User: The target is a phosphopantetheine-binding protein from Nocardia.

Target sequence: MSERSLSGTAAETIVREALRGFADEAQIRGIEPDEPIREILELDSIDYLTFVERVSAALGERIDEEQYPPVATIRSWTQLVGEMGGGPGDQAPADGDR

Starting minibinder: SRSERLRELKEELVEKGEEELAEDSMEVIERLAAKIKDEEELEEFYEQAEEHFERRIEQAERRRRAQ

This is the structural model for those sequences.
């Protein structure tokens, strides 16, 4: 079920790599998609913003607070990253003479 | 000063093996602090930042001992 230019696997990797240092690598790989990452990793507000900045840097895009998922999970952040990372086709020149 | 204490804690986290986390968090802390104009609010924010590093130092110590 591939639907985007940035695959769900690539987006998920960005999200999981942004959690590095908050837990060991095996724990991060084992986080289930719907687990609340702020609770399970005990992220304070500085931790959460650090995570967001890491995601933003990997995408090259700013992420406004209004865009944050209401519940921070691997799934919700992966979905956001996949949506934001799908942009290369948006900048293609029109084929016509426009 | 509180900014001196904060830098000492950041360096302690680096010594515990979490250099990248310490550097990334410090950058976030400095950006947030730059937006705070009220001195009392800034002082409270630095207290929160100190507690943040203290907690991460303890967690880094636990992980190193468990290895």
């Amino acid at each position: 079920m591939s639907e985007r230019s940035l695959s769900g696997t690539a987006a998920e990797t960005i999200v999981r790599e942004a959690l590095r240092g908050f837990a060991d690598e095996a724990q991060i790989r084992g986080i289930e998609p719907d687990e609340p990452i702020r609770e399970i990793l005990e992220l304070d507000s500085i931790d959460y913003l650090t995570f967001v900045e890491r995601v933003s840097a990997a995408l090259g895009e700013r992420i406004d607070e209004e865009q944050y998922p209401p519940v921070a999970t691997i799934r919700s952040w992966t979905q956001l990253v996949g949506e934001m990372g799908g942009g290369p086709g948006d900048q293609a020149p029109a084929d016509g003479d426009r | 000063s509180r900014s001196e204490r904060l830098r000492e804690l950041k360096e302690e986290l680096v010594e515990k093996g979490e250099e990248e986390l310490a550097e990334d968090s410090m950058e976030v802390i400095e950006r947030l602090a730059a937006k705070i104009k009220d001195e009392e609010e800034l002082e409270e924010f630095y207290e929160q930042a100190e507690e943040h590093f203290e907690r991460r130092i303890e967690q880094a110590e636990r992980r190193r001992r468990a290895q």

Model: All structures and binding changes described here are a model's predictions, not experimental observations.

User: What happens when the binder takes Glu20 to Ala and Ala49 to Leu?

Model: Computed binding goes down sharply. Glu20, in the binder's second helix, loses its salt bridge with target Arg20. Leu49, in the third helix, gains contact with target Ile46, while binder His52 loses contact with target Asp47. The missing charge pair is a plausible cost, but either change could be responsible.

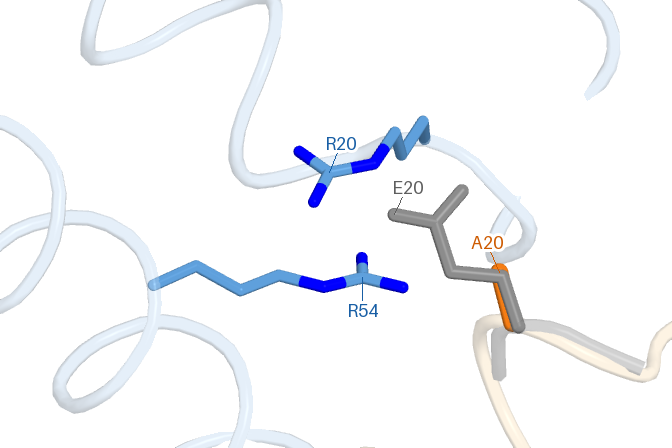
Glu20 to Ala near target Arg20 and Arg54, with the old side chain gray, the new one orange and target residues blue. Dashes in these pictures mark polar contacts in a single prediction; some don't hold up in repeat predictions, and the text doesn't count them.

User: What about Glu20 to Lys with Asp24 to Thr?

Model: This mutant comes out behind in the prediction. The binder's salt bridges to target Arg20 and Arg54 both disappear. Lys20 finds no lasting partner, although Thr24 rests against target Thr50, Glu53 and Arg54. Acids seem better suited to these positively charged arginines.

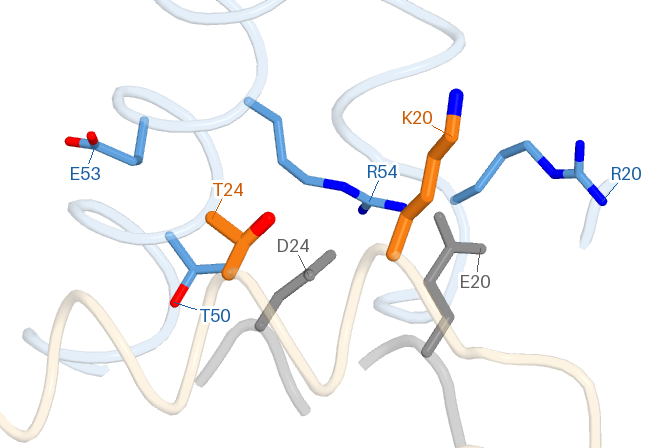
Glu20 to Lys and Asp24 to Thr, with target Arg20, Thr50, Glu53 and Arg54.

User: And Ile29 to Tyr alone?

Model: The modelled interface deteriorates greatly. Either side chain reaches target Ile46 from the second helix, but with tyrosine, binder His52 loses its own contact with Ile46. The larger ring may disturb the fit around that residue.

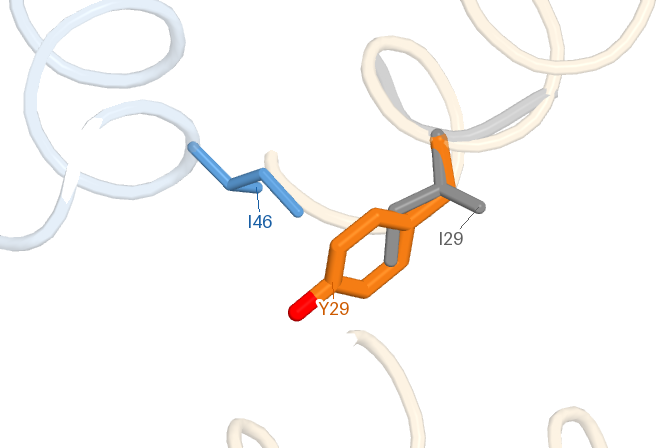
Ile29 to Tyr beside target Ile46.

User: How do Leu21 to Asn and Arg56 to Leu fare?

Model: They are predicted to weaken binding. Asn21, in the second helix, gains a hydrogen bond to target Arg54 but loses leucine's contact with target Phe22. Leu56, in the third, still meets Phe22 but gives up a salt bridge to target Asp47 and a hydrogen bond to the backbone of target Leu41. Losses at either position could matter.

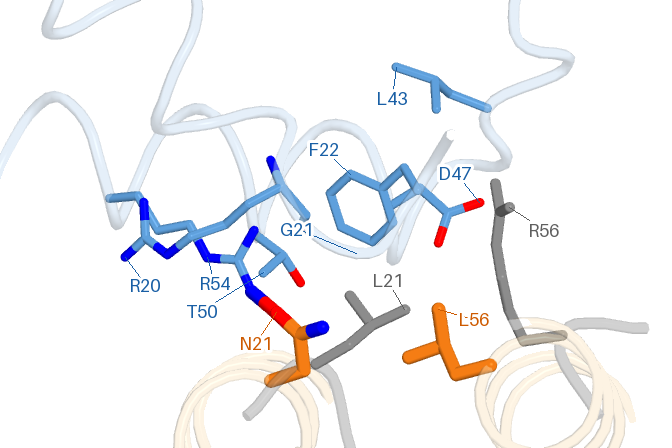
Leu21 to Asn and Arg56 to Leu, with target residues including Gly21, Phe22, Asp47 and Arg54.

User: What do Glu20 to Tyr and Asp24 to Tyr do?

Model: The pair is computed to be strongly unfavorable. The binder cannot be placed reliably, so its new contacts are unknown. Swapping both acids for bulky neutral rings presumably forfeits the attraction to target Arg20 and Arg54.

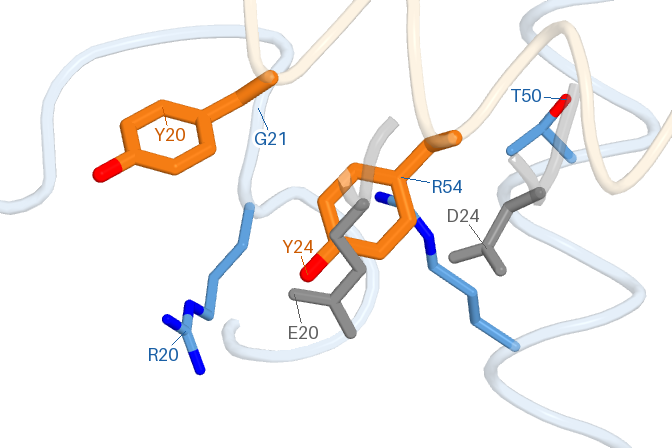
Glu20 to Tyr and Asp24 to Tyr, with target Arg20, Gly21, Thr50 and Arg54.

User: How about Ala49 to Val with His52 to Tyr?

Model: Computed binding goes down. Val49, like alanine, only grazes target Ile46. Tyr52 lies against target Asp44, Ile46 and Asp47 as histidine does, but its hydrogen bond moves from Asp44 to Asp47. Binder Leu21 also loses contact with target Gly21. The shifted bond or added bulk may be the cost.

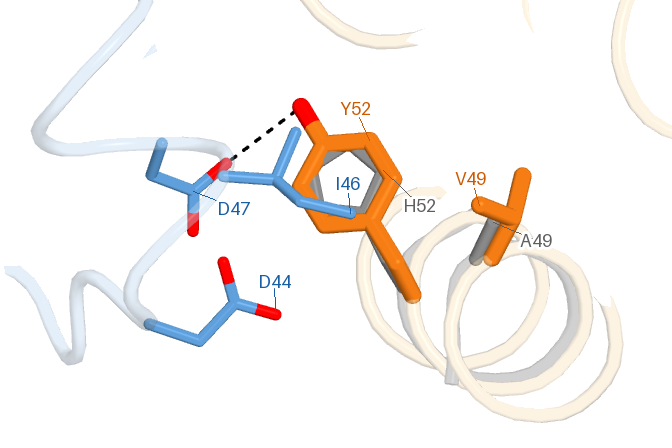
Ala49 to Val and His52 to Tyr, with target Asp44, Ile46 and Asp47.

User: What follows from Glu18 to Leu and Gln48 to Tyr?

Model: The modelled interface improves, and this mutant becomes the running best. Binder position 18 only brushes target Gly21 either way. In the third helix, Gln48 hardly reaches target Ile46, whereas Tyr48 settles against it and hydrogen bonds to the backbone of target Ser45. Covering a hydrophobic side chain while adding a polar bond probably helps, though neither change is tested alone.

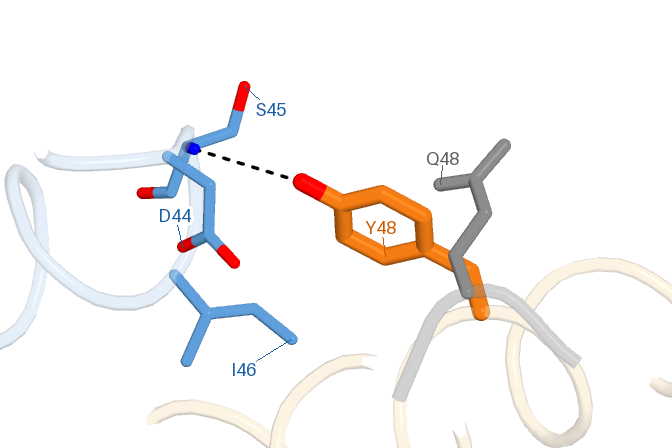
Gln48 to Tyr beside target Asp44, Ser45 and Ile46.

User: From there, what about Leu18 to His and Tyr48 to Ala?

Model: This is predicted to weaken binding. His18 stays at the fringe of target Gly21, while Ala48 loses the bond to target Ser45 and most contact with target Ile46. A hydrogen bond from binder Gln67 to target Asp24 also goes. This fits a useful role for Tyr48, again without isolating it.

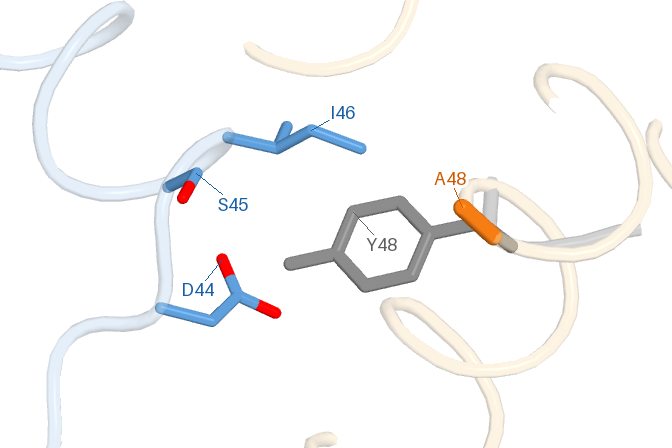
Tyr48 to Ala beside target Asp44, Ser45 and Ile46.

User: And Val14 to Ala with Arg31 to Lys?

Model: The mutant comes out ahead in the prediction, so both changes join the running best. Position 14, in the binder's first helix, has no persistent target contact either way. Lys31, in the second, keeps the salt bridge to target Glu53 without arginine's close approach to target Arg62. Less repulsion may explain the gain, although Ala14 could contribute indirectly.

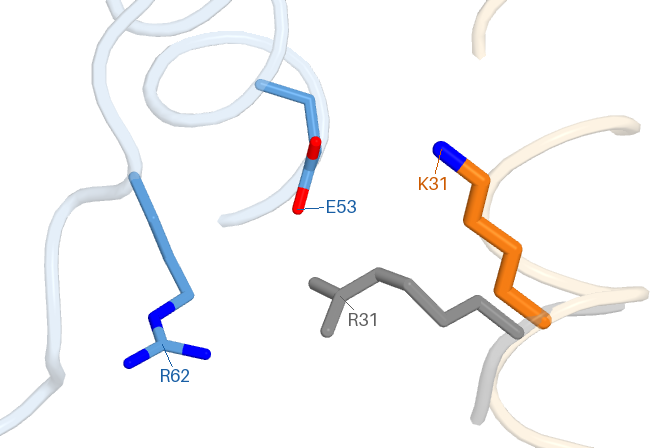
Arg31 to Lys with target Glu53 and Arg62.

User: What does His52 to Ser do?

Model: Computed binding goes up, making this the running best. Serine keeps the hydrogen bond to target Asp44 and contact with target Ile46, but no longer presses against Asp44 or target Asp47. Binder Ser25 gains a hydrogen bond to target Thr50 and binder Tyr48 nestles against target Ser45, while binder Arg63 loses its bond to the backbone of target Gly21. A smaller side chain may let the helices seat better.

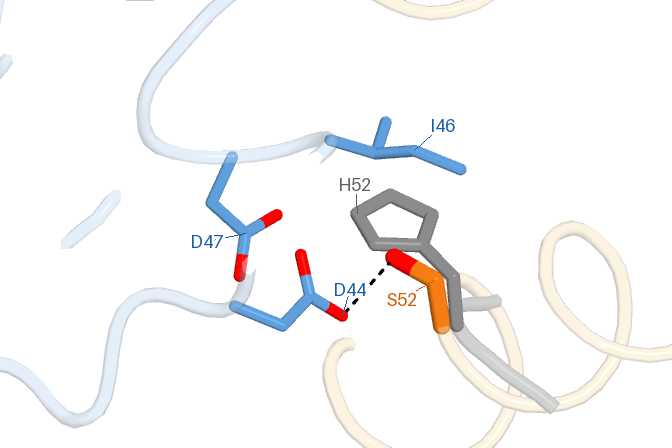
His52 to Ser with target Asp44, Ile46 and Asp47.

User: What about Leu21 to Phe and Leu32 to His?

Model: The modelled interface deteriorates badly. Phe21 retains contact with target Phe22 but not target Gly21, and the more polar His32 scarcely reaches target Leu49, leucine's hydrophobic partner. Binder Leu18 and Arg63 also lose contact with target Gly21 and Ala23, respectively. Either change could spoil the second helix's fit.

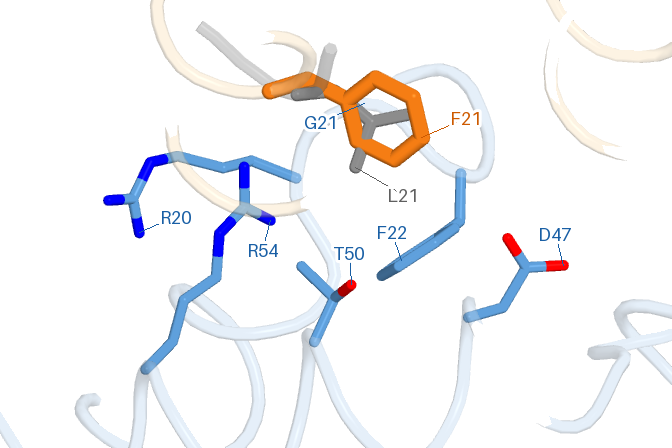
Leu21 to Phe, with target residues including Gly21 and Phe22.

User: How does Ala49 to Val fare with Ser52 to Thr?

Model: Computed binding stays about level, and the running best is unchanged. Val49 makes no lasting target contact. Thr52 preserves the hydrogen bond to target Asp44 and contact with target Ile46, suggesting that another small hydroxyl side chain fits. Elsewhere, binder Asp24 gains a salt bridge to target Arg20, while binder Arg56 leaves target Phe22.

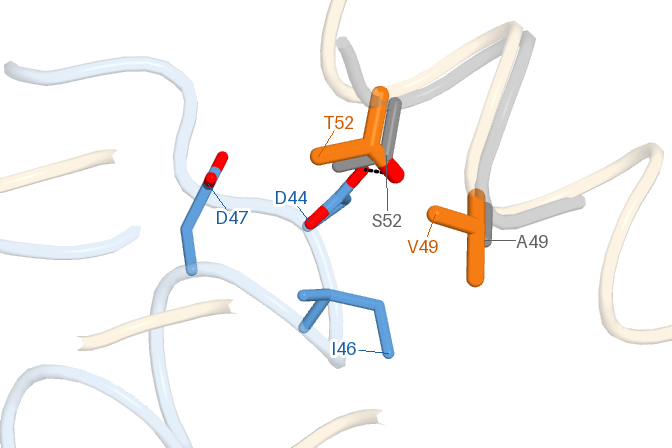
Ala49 to Val and Ser52 to Thr, with target Asp44, Ile46 and Asp47.

User: And Leu18 to Pro with Ser52 to Met?

Model: These are computed to be highly unfavorable. No dependable bound arrangement emerges, so contacts cannot explain the result. Proline may disrupt the binder's second helix, and the longer methionine lacks the hydroxyl that bonds to target Asp44.

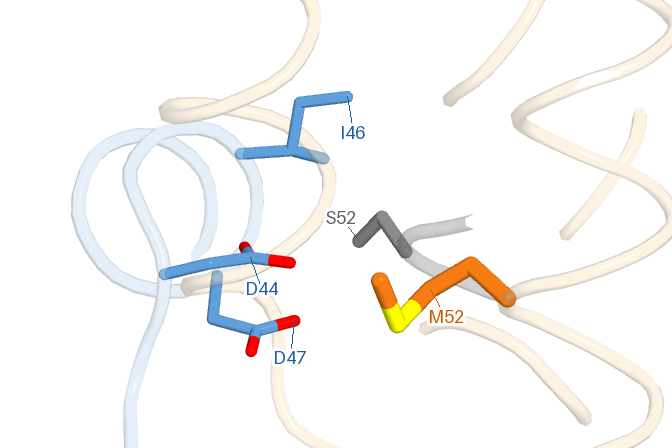
Ser52 to Met laid onto the running best's pose, with target Asp44, Ile46 and Asp47.

User: What happens with Ser52 to Ala alone?

Model: It comes out behind in the prediction. Alanine still touches target Ile46 but cannot hydrogen bond to target Asp44. Since only the hydroxyl is removed, small size alone appears insufficient here.

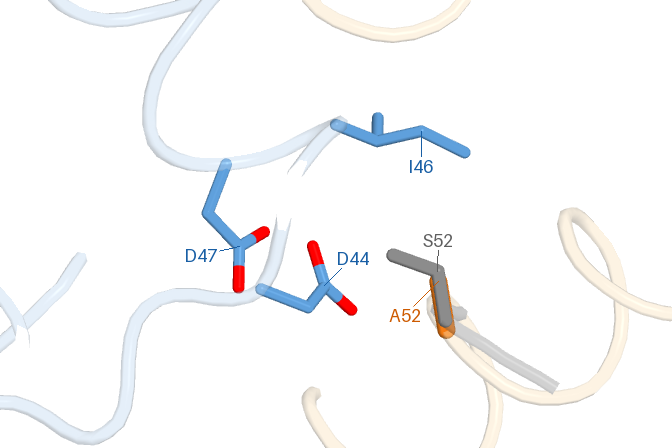
Ser52 to Ala with target Asp44, Ile46 and Asp47.

User: How about Leu21 to Glu and Arg63 to Phe?

Model: Computed binding goes down steeply. Glu21 still meets target Gly21 and Phe22 but brings negative charge close to target Asp47. In the third helix, Phe63 touches target Asp24, losing arginine's contact with target Ala23 and its hydrogen bond to the backbone of Phe22. Repulsion and the lost bond may both contribute.

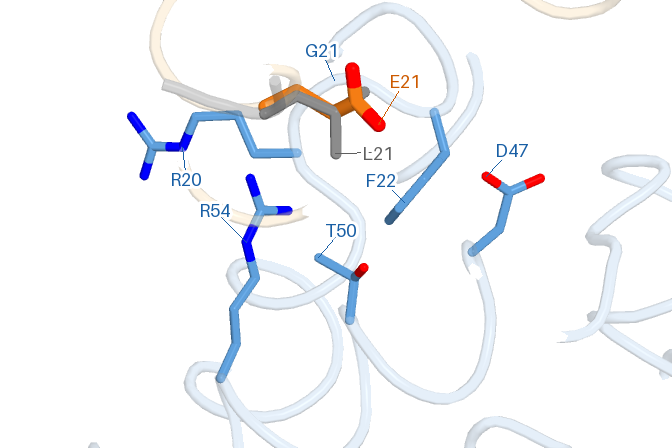
Leu21 to Glu, with target residues including Gly21, Phe22 and Asp47.

User: What does Gln59 to His do?

Model: The modelled interface holds roughly steady, and the running best keeps Gln59. Both side chains hydrogen bond to target Glu42 from the third helix. Histidine also leans against it, with no clear benefit.

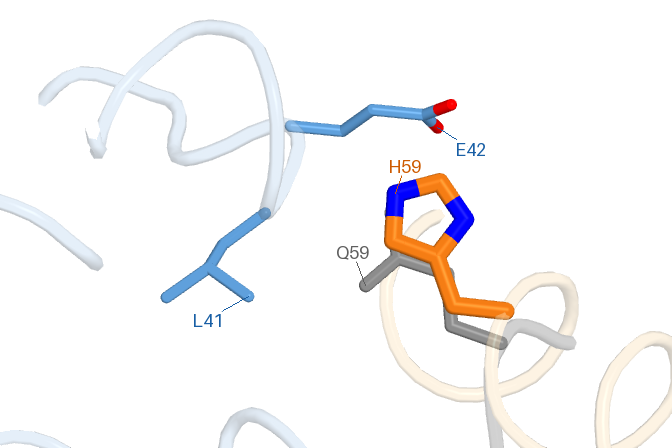
Gln59 to His with target Leu41 and Glu42.

User: Which design is best overall?

Model: It carries Val14 to Ala, Glu18 to Leu, Arg31 to Lys, Gln48 to Tyr and His52 to Ser, and comes out far ahead of the start in the prediction, with a confidently modelled interface.

Final sequence: SRSERLRELKEELAEKGLEELAEDSMEVIEKLAAKIKDEEELEEFYEYAEESFERRIEQAERRRRAQ

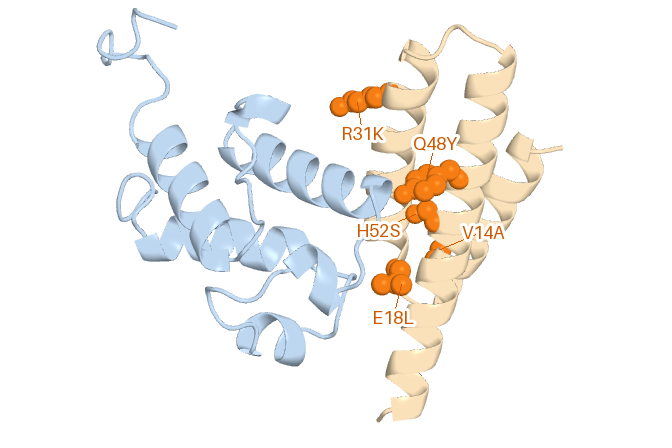
The final complex, with the target pale blue, the binder pale orange and side chains that differ from the start as orange spheres.

User: What does this target want from a binder?

Model: Along the binder's second helix, the predictions favor acids at 20 and 24 facing target Arg20 and Arg54, and lysine at 31 facing target Glu53. Aliphatic side chains supply the hydrophobic fit: binder Leu21 against target Gly21 and Phe22, binder Ile29 against target Ile46, and binder Val28 and Leu32 against target Leu49.

Along the third helix, they favor tyrosine at 48 over target Ser45 and Ile46, and a small hydroxyl side chain at 52 bonding to target Asp44. Binder Arg55, Arg56 and Arg62 pair with target Asp44, Asp47 and Glu42, respectively, while binder Arg63 bonds to the target backbone.

The predictions disfavor tyrosine at binder position 29 and losing the hydroxyl at 52. Less certainly, because the changes come in pairs, they also argue against removing the acids at 20 and 24, replacing the binder's Leu21, Leu32, Arg56 or Arg63, and putting proline at 18.